A methionine on one helix of the target, an AAA family ATPase from Bacillota, lay at the heart of the modelled site, met by four side chains of an antibody Fv. The structures here were computed, not measured, so every effect on binding is a prediction.

Target: MGSLRFTQENQNILFIGTSGVGKTHLATAIGIEGCKQGISTQFIRCSDLINKLQTARVQGRSEEVLRRYARFQILIIDEIGYLPIESVGAKLFFQLIERRYERKSTIITTNIPLSKWGNTFSDKMLANAILDRLVHHAKVIRITGRSY

Starting Fv: VH: DVQLQESGPSLVKPSQTLSLTCSVTGDSGRIFILSWIRKFPGNRLEYMGYVASDGDVGYNPSLKSRISITRDTSKNQYYLDLNSVTTEDTATYYCANTFRGYWGQGTLVTVSA VL: DIVLTQSPATLSVTPGNSVSLSCRASQSVLSILHWYQQKSHESPRLLIKYARTLESGIPSRFRGRGRGTRFRLSINSVETEDFGMYFCQQLLSSLGTFGGGTKLEIK

Modelled complex:
């Protein structure tokens, strides 16, 4: 029973594929299993997470909100790439990912090929930094043409 | 794993165009940003520019009128053109993925009459 | 543009002693800062990425710390193979800017 072993090694999971191929369903199933095992788990859409972080920054509460989302043992961030992310939001997102790096597990779903994340984030360098931190200890699962 | 190799002339005359090729072998599908960097005599490193996997480029403003960085996706090759060179462009030129720490061996280009 | 200022420009040390090199950014680069070593006639060698993550194959006597605008590279018990140039590089902005370097030399 190694379905949640990735959390013990602080590994990430990235589901990549076109819309409607079941990425969110798979990510949600992992989250439900985490909750069943008593693992602190949070699901959030990427746009909602970015909005929460930007709102917290305006309110002077960035550290509080970053720490909150950094604490979940499993954080599922759904639909990266659905909406563009502005520079401020992208920087906040990187700071969250960096705080979780090698300490917690993050599950990402996206319909954007990794080579095109620069279009989602406002800066090619920052997009590459985010991706590099996410993928370093990650299982990347491409869900296209699943025929087996 | 990934290997990068610069090739091109070692001597270029003033006012000519310096043209270099970077050949990438290995796990090339993971290179998101390929950069050109040069080291001057005196050990100063200058970031010249990049090309991203989607074809977008970024250039050092000090070079913006003279530099072109391009990619041939079918050959997995990257190109640097630097126009109207002077002796101040004498340097060792590298192609690199600096996020991953992959560097070519570098090629010394001397600009001399 | 983000300017990286490294200090000191030259650092003389007796092997066995420990040293610390400084890199200061003109504005925050978060933790997106790499440290490179470059010996004569070699390509730069990545030591530390993202301010404090040790690159695979790099000895544990190297340690990076810092975030925002102030960064340090420490070398515990310097060995003779450590002499050479050290550069910091930021990768937050659209161009990957380098510091001016610190030369580590035998005292």
């Amino acid at each position: 029973m190694g379905s949640l072993r990735f959390t013990q090694e602080n590994q990430n999971i990235l589901f990549i594929g076109t819309s409607g191929v079941g990425k969110t369903h798979l990510a949600t199933a992992i989250g439900i299993e985490g909750c069943k095992q008593g693992i602190s788990t949070q699901f959030i859409r990427c746009s909602d997470l970015i909005n929460k972080l930007q709102t917290a920054r305006v309110q002077g509460r960035s550290e509080e909100v970053l720490r909150r989302y950094a604490r979940f043992q499993i954080l599922i961030i759904d639909e990266i790439g659905y909406l563009p992310i502005e520079s401020v939001g992208a920087k906040l997102f990187f700071q969250l990912i960096e705080r979780r790096y090698e300490r917690k597990s993050t599950i990402i779903t996206t319909n954007i090929p990794l080579s095109k994340w620069g279009n989602t984030f406002s800066d090619k360098m920052l997009a590459n930094a985010i991706l590099d931190r996410l993928v370093h200890h990650a299982k990347v699962i491409r869900i296209t043409g699943r025929s087996y | 794993d990934v290997q990068l190799q610069e090739s091109g002339p070692s001597l270029v005359k003033p006012s000519q165009t310096l043209s270099l090729t970077c050949s990438v072998t290995g796990d090339s599908g993971r290179i998101f940003i390929l950069s050109w960097i040069r080291k001057f005599p005196g050990n100063r490193l200058e970031y010249m520019g990049y090309v991203a996997s989607d074809g977008d480029v970024g250039y050092n403003p000090s070079l913006k009128s003279r530099i072109s960085i391009t990619r041939d996706t079918s050959k997995n090759q990257y190109y640097l053109d630097l126009n109207s060179v002077t002796t101040e462009d004498t340097a060792t030129y590298y192609c690199a993925n600096t996020f991953r720490g992959y560097w070519g061996q570098g090629t010394l280009v001397t600009v001399s009459a | 543009d983000i300017v990286l200022t490294q200090s000191p420009a030259t650092l003389s040390v007796t092997p066995g002693n420990s040293v610390s090199l400084s890199c200061r950014a003109s504005q925050s680069v978060l933790s997106i800062l790499h440290w490179y070593q470059q010996k004569s006639h070699e390509s730069p060698r990545l030591l530390i990425k993202y301010a404090r993550t040790l690159e695979s194959g790099i000895p544990s006597r190297f340690r990076g710390r810092g975030r925002g605008t102030r960064f340090r590279l420490s070398i515990n018990s310097v060995e003779t193979e450590d002499f050479g140039m050290y550069f910091c590089q930021q990768l937050l902005s659209s161009l990957g800017t380098f510091g001016g370097g610190t030369k580590l030399e035998i005292k």

Numbering is sequential along each chain, and residues without a heavy-chain or light-chain label belong to the target. The methionine, M125, touched heavy-chain I33, Y47, Y50 and F99. Next door, K124 formed salt bridges with heavy-chain D54 and D56, while the light chain covered F94, A129, D132 and R133.

Relative to the starting design, heavy-chain R30Y with I31L made a better predicted binder. Neither CDR-H1 position had held a steady contact before. Now the tyrosine rested on L114, and the leucine lay against N128 and L131, with a backbone hydrogen bond to N128. Covering these leucines plausibly outweighed the loss of two contacts, heavy-chain Y47 with M125 and heavy-chain S53 with the S115 backbone. Both mutations were kept.

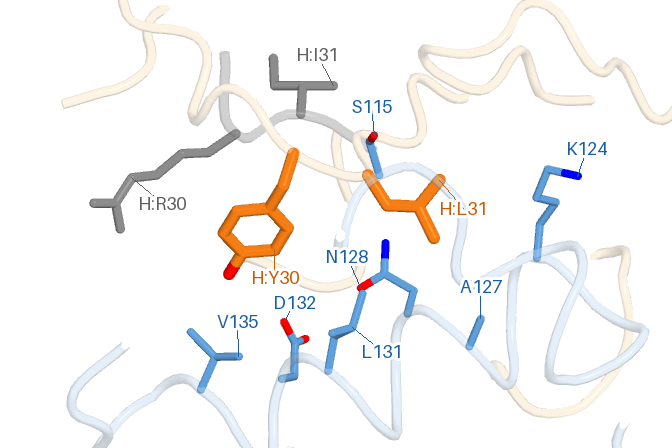
Heavy-chain R30Y and I31L near N128, L131 and V135, with old side chains gray, new ones orange and target residues blue. Throughout, dashed lines are the polar contacts of just the one model drawn; the text counts only contacts that most of the models share.

Predicted affinity was severely compromised by light-chain K49R with Y50R. No reliable pose emerged. The CDR-L2 tyrosine had lain across F94, A129, D132 and R133 and hydrogen-bonded to D132, while the framework lysine already sat near the like-charged R133. Trading the ring for another positive charge probably suited this surface poorly.

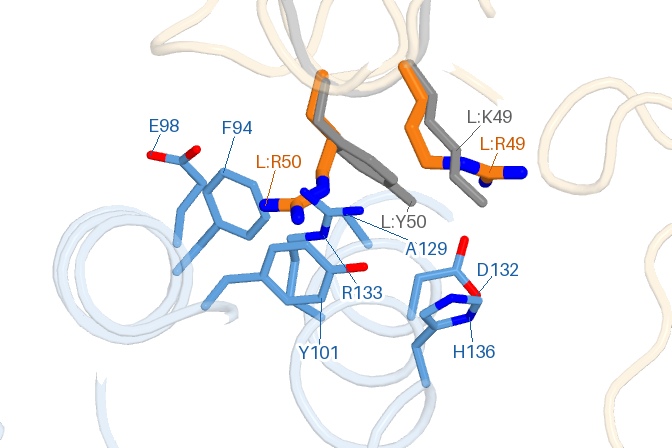
Light-chain K49R and Y50R near F94, D132 and R133.

One would expect the variant with heavy-chain L31A and I33Q plus light-chain L30P to bind far more weakly than the best design so far. It could not be placed with confidence. The three original side chains had covered N128 and L131, the stretch around M125, and K91, F94 and Q95, respectively. Shrinking one, making another polar and constraining a loop with proline may each have contributed.

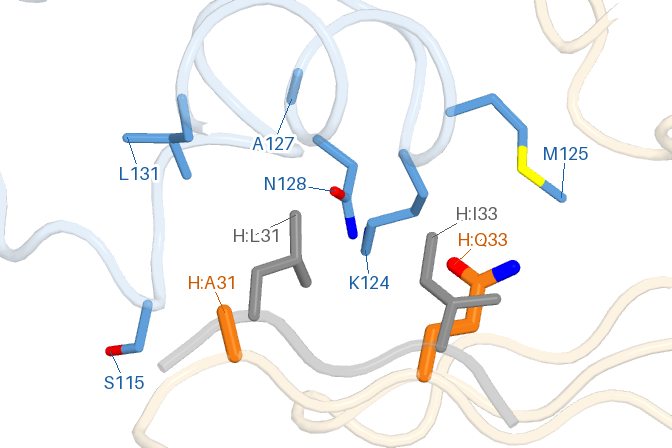
Heavy-chain L31A and I33Q near M125, N128 and L131.

The variant bearing light-chain S93L and S94M greatly underperformed the best design so far in the predictions. Both CDR-L3 serines had only grazed M125, the second also brushing D123. Larger hydrophobic side chains may have crowded this spot, though there was no dependable pose to check.

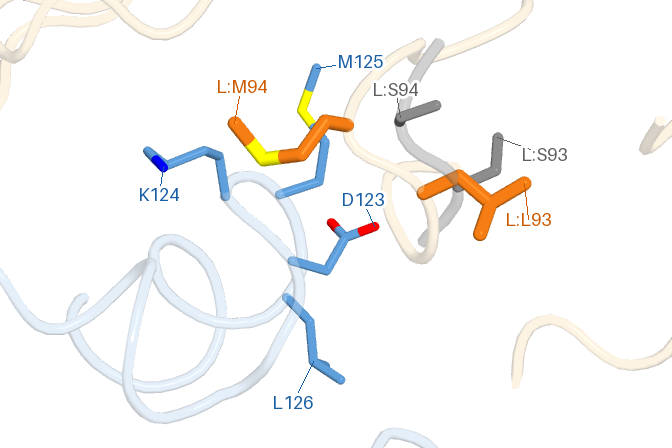
Light-chain S93L and S94M near D123, M125 and L126.

The variant with light-chain R52S, S94D and G96A was predicted to be a better binder than the best design so far. In CDR-L3, the aspartate brushed K124 and M125 and the alanine brushed M125, while heavy-chain Y50 gained contact with K124. Yet the CDR-L2 arginine's salt bridge to E98 disappeared, as did the hydrogen bond from heavy-chain L31 to N128. An acid near K124 may have helped, but the contacts did not clearly explain the gain. All three mutations were carried forward.

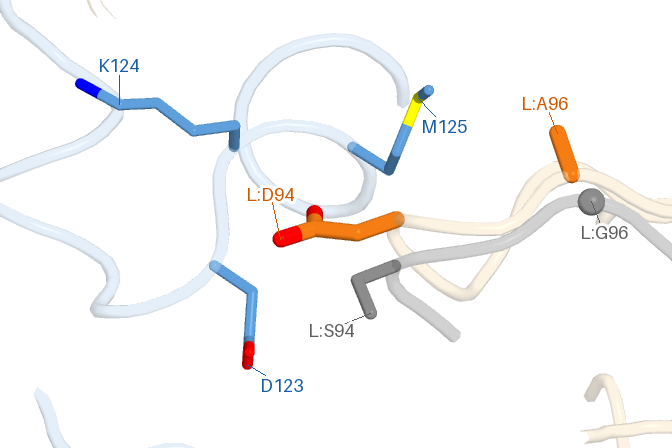
Light-chain S94D and G96A near D123, K124 and M125.

For heavy-chain Y30G and L31I with light-chain D94N, the predicted outcome was essentially no change in affinity. Glycine gave up the tyrosine's hold on L114 and V135, but isoleucine settled against W117, N128 and L131, where leucine had by then made little contact. The asparagine touched the target as lightly as the aspartate had, and heavy-chain D56 lost its salt bridge. Gains and losses may have cancelled, and the variant was not adopted.

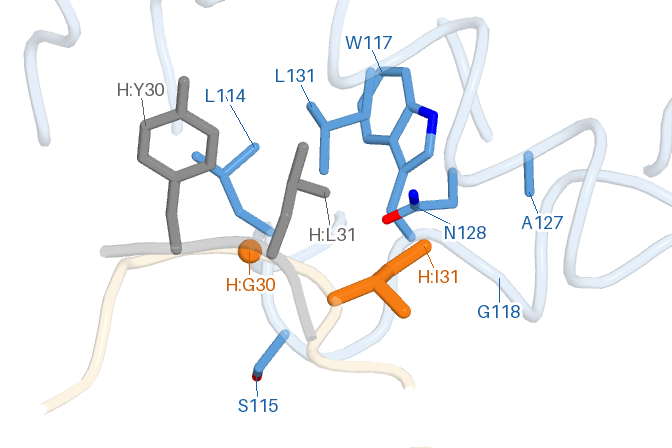
Heavy-chain Y30G and L31I near L114, W117, N128 and L131.

Relative to the best design so far, heavy-chain Y30L and R100I with light-chain Y50V made a much poorer predicted binder. The pose shifted, and none of the new side chains held a steady contact. Two broad rings and an arginine near D132 were gone, and heavy-chain Y50 and F99 came off M125. The smaller aliphatic replacements probably could not span the same surface.

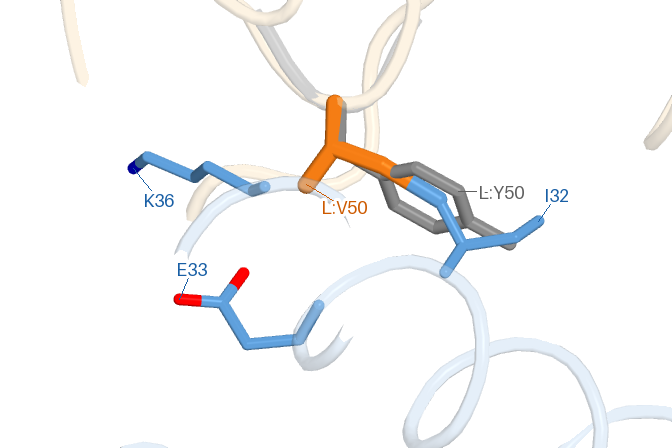
Light-chain Y50V with the target's I32, E33 and K36.

Computed affinity fell sharply with heavy-chain L31M and Y50L plus light-chain L91I. No trustworthy pose was found. The two leucines had made only glancing contacts, whereas the CDR-H2 tyrosine had lain against K124 and M125. Losing that ring was a plausible cause, but it was not tested alone.

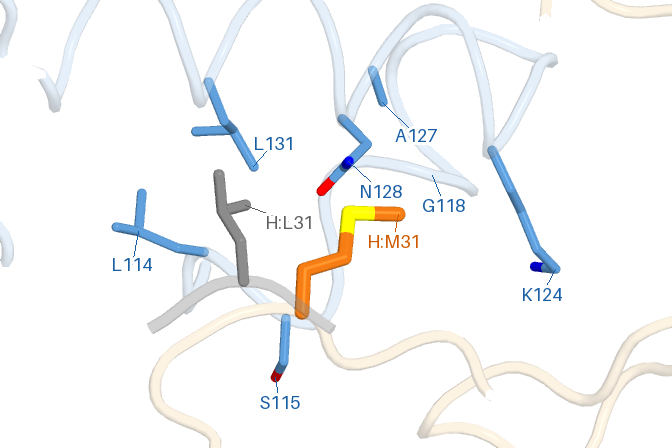
Heavy-chain L31M near L114, N128 and L131.

One would expect the light-chain L91E variant to bind much more weakly than the best design so far. The CDR-L3 leucine had only skimmed M125, yet replacing it left no convincing pose. A charge may be costly beside the methionine, or the leucine may have supported the antibody's own loops.

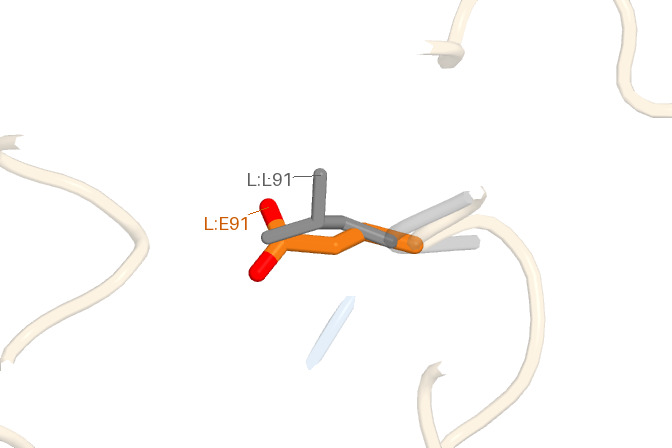
Light-chain L91E, with no target residue close enough to be drawn.

In the predictions, the variant bearing heavy-chain I33K and light-chain L92H fell far short of the best design so far. The isoleucine had pressed on M125 and N128, and the leucine had brushed K91, M125 and L126. No pose was credible, perhaps because both mutations put polar groups around M125, one of them a positive charge close to K124.

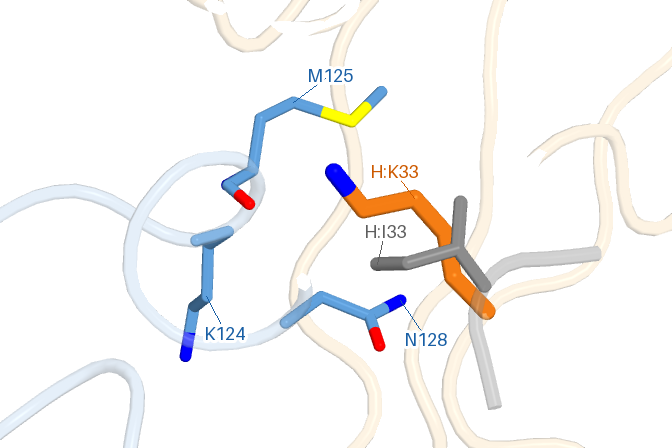
Heavy-chain I33K near K124, M125 and N128.

The heavy-chain D54K variant was modelled as a far worse binder than the best design so far. The CDR-H2 aspartate's salt bridge with K124 gave way to a faint contact with N119, the pose moved, and heavy-chain Y50 also left K124. This single mutation suggested that attraction had turned into repulsion.

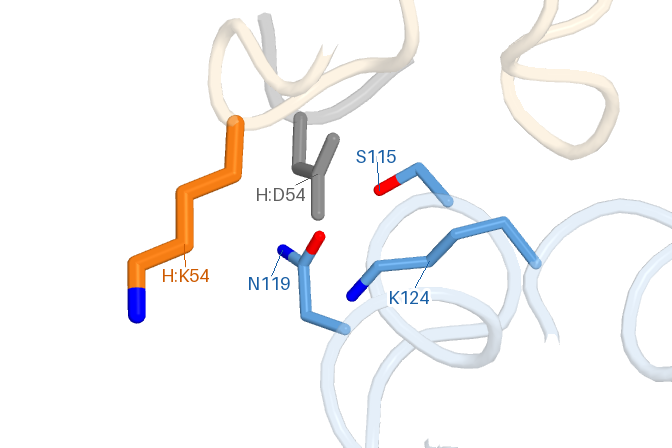
Heavy-chain D54K near S115, N119 and K124.

For heavy-chain R100D, the predicted outcome was a large loss of affinity. The CDR-H3 arginine had made only slight contact with D132, but the variant had no reliable pose. Since charges act beyond touching distance, an aspartate here may have repelled D132.

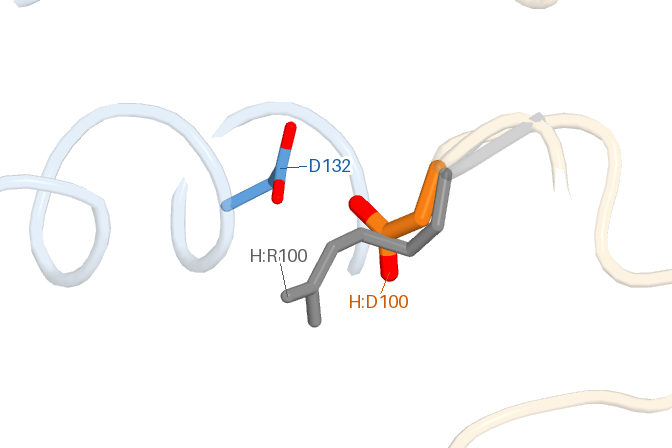
Heavy-chain R100D near D132.

Relative to the best design so far, light-chain S31T made a better predicted binder. Threonine brushed F94 and E98 just as serine had, and the only contact gained was far away, between heavy-chain L31 and K124. The extra methyl group might have steadied CDR-L1, but the contacts offered no clear explanation. The mutation was kept.

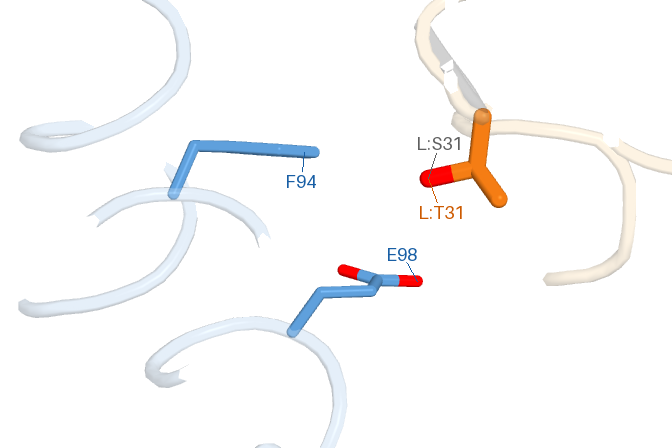
Light-chain S31T near F94 and E98.

Predicted affinity was compromised by heavy-chain Y30G with light-chain T53E. The glutamate replaced a hydrogen bond to R133 with a salt bridge and hydrogen-bonded to Y101, but approached the like-charged E102. Glycine surrendered the tyrosine's contacts with L114, L131 and V135. Heavy-chain L31 gained A127 but lost K124 and a backbone hydrogen bond to L114, and light-chain Y50 left A129. Y30G had been tolerated earlier alongside heavy-chain L31I, so either missing compensation or the glutamate could have been responsible.

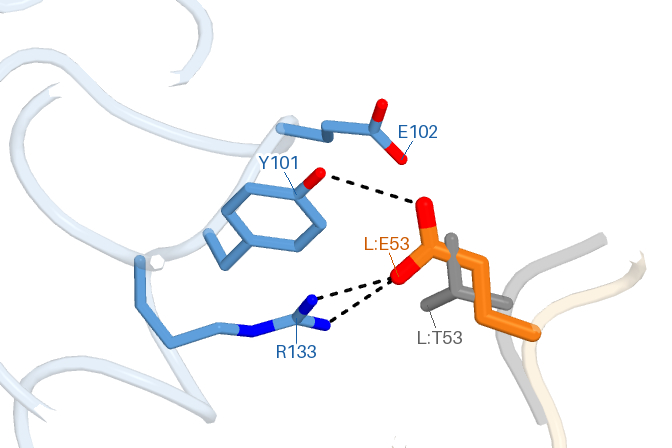
Light-chain T53E near Y101, E102 and R133.

One would expect the heavy-chain G58A variant to bind about as tightly as the best design so far. Neither residue at this CDR-H2 position made steady contact with the target, and heavy-chain I33 slipping off M125 had no evident cost. The mutation was left out.

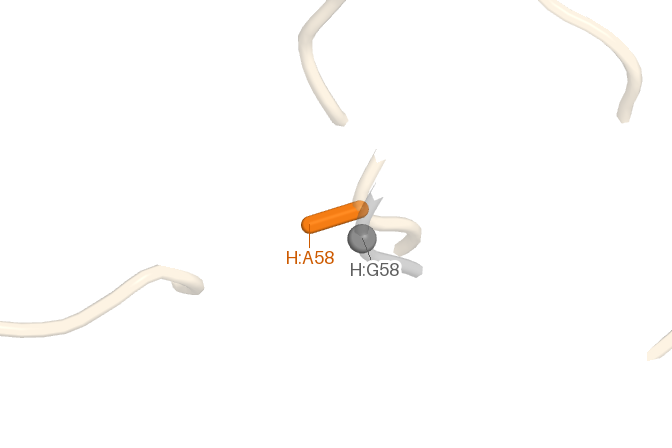
Heavy-chain G58A, with no target residue close enough to be drawn.

The variant bearing light-chain T53G was predicted to perform like the best design so far. The hydrogen bond to R133 vanished, light-chain K49 came near that arginine, and heavy-chain L31 left K124. The bond therefore seemed dispensable, perhaps because water could replace it, but with nothing gained the threonine stayed.

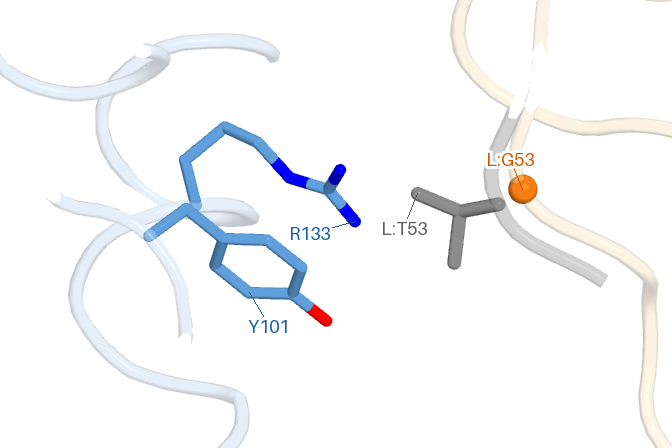
Light-chain T53G near Y101 and R133.

The best design overall carried heavy-chain R30Y and I31L with light-chain S31T, R52S, S94D and G96A. It had a confidently modelled interface and was predicted to bind far better than the starting Fv.

Final Fv: VH: DVQLQESGPSLVKPSQTLSLTCSVTGDSGYLFILSWIRKFPGNRLEYMGYVASDGDVGYNPSLKSRISITRDTSKNQYYLDLNSVTTEDTATYYCANTFRGYWGQGTLVTVSA VL: DIVLTQSPATLSVTPGNSVSLSCRASQSVLTILHWYQQKSHESPRLLIKYASTLESGIPSRFRGRGRGTRFRLSINSVETEDFGMYFCQQLLSDLATFGGGTKLEIK

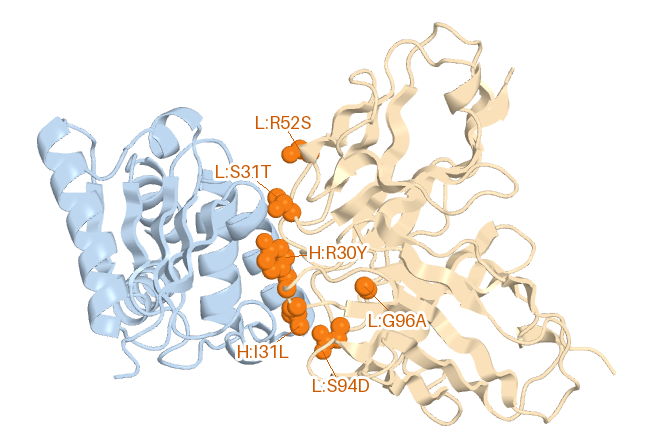
The whole final complex, with the target pale blue, the Fv pale orange and side chains that differ from the start as orange spheres.

For this target, the predictions favored nonpolar side chains around M125, including heavy-chain I33, Y50 and F99 and light-chain L91. They favored matched charges on either side: an acid at heavy-chain 54 for K124, and arginine at heavy-chain 100, which formed a salt bridge with D132 in the final model. The best design also used light-chain L30, I32 and the ring of Y50 to cover F94, threonine at light-chain 31, and bulky residues at heavy-chain 30 and 31 to reach L114, N128 and L131. Heavy-chain 58 and light-chain 53 tolerated small side chains.

The clearest changes to avoid were reversing either matched charge and placing an acid at light-chain 91. Evidence from combined mutations also argued against replacing either chain's Y50, making heavy-chain 33 polar, or adding hydrophobic bulk at light-chain 93 and 94 together.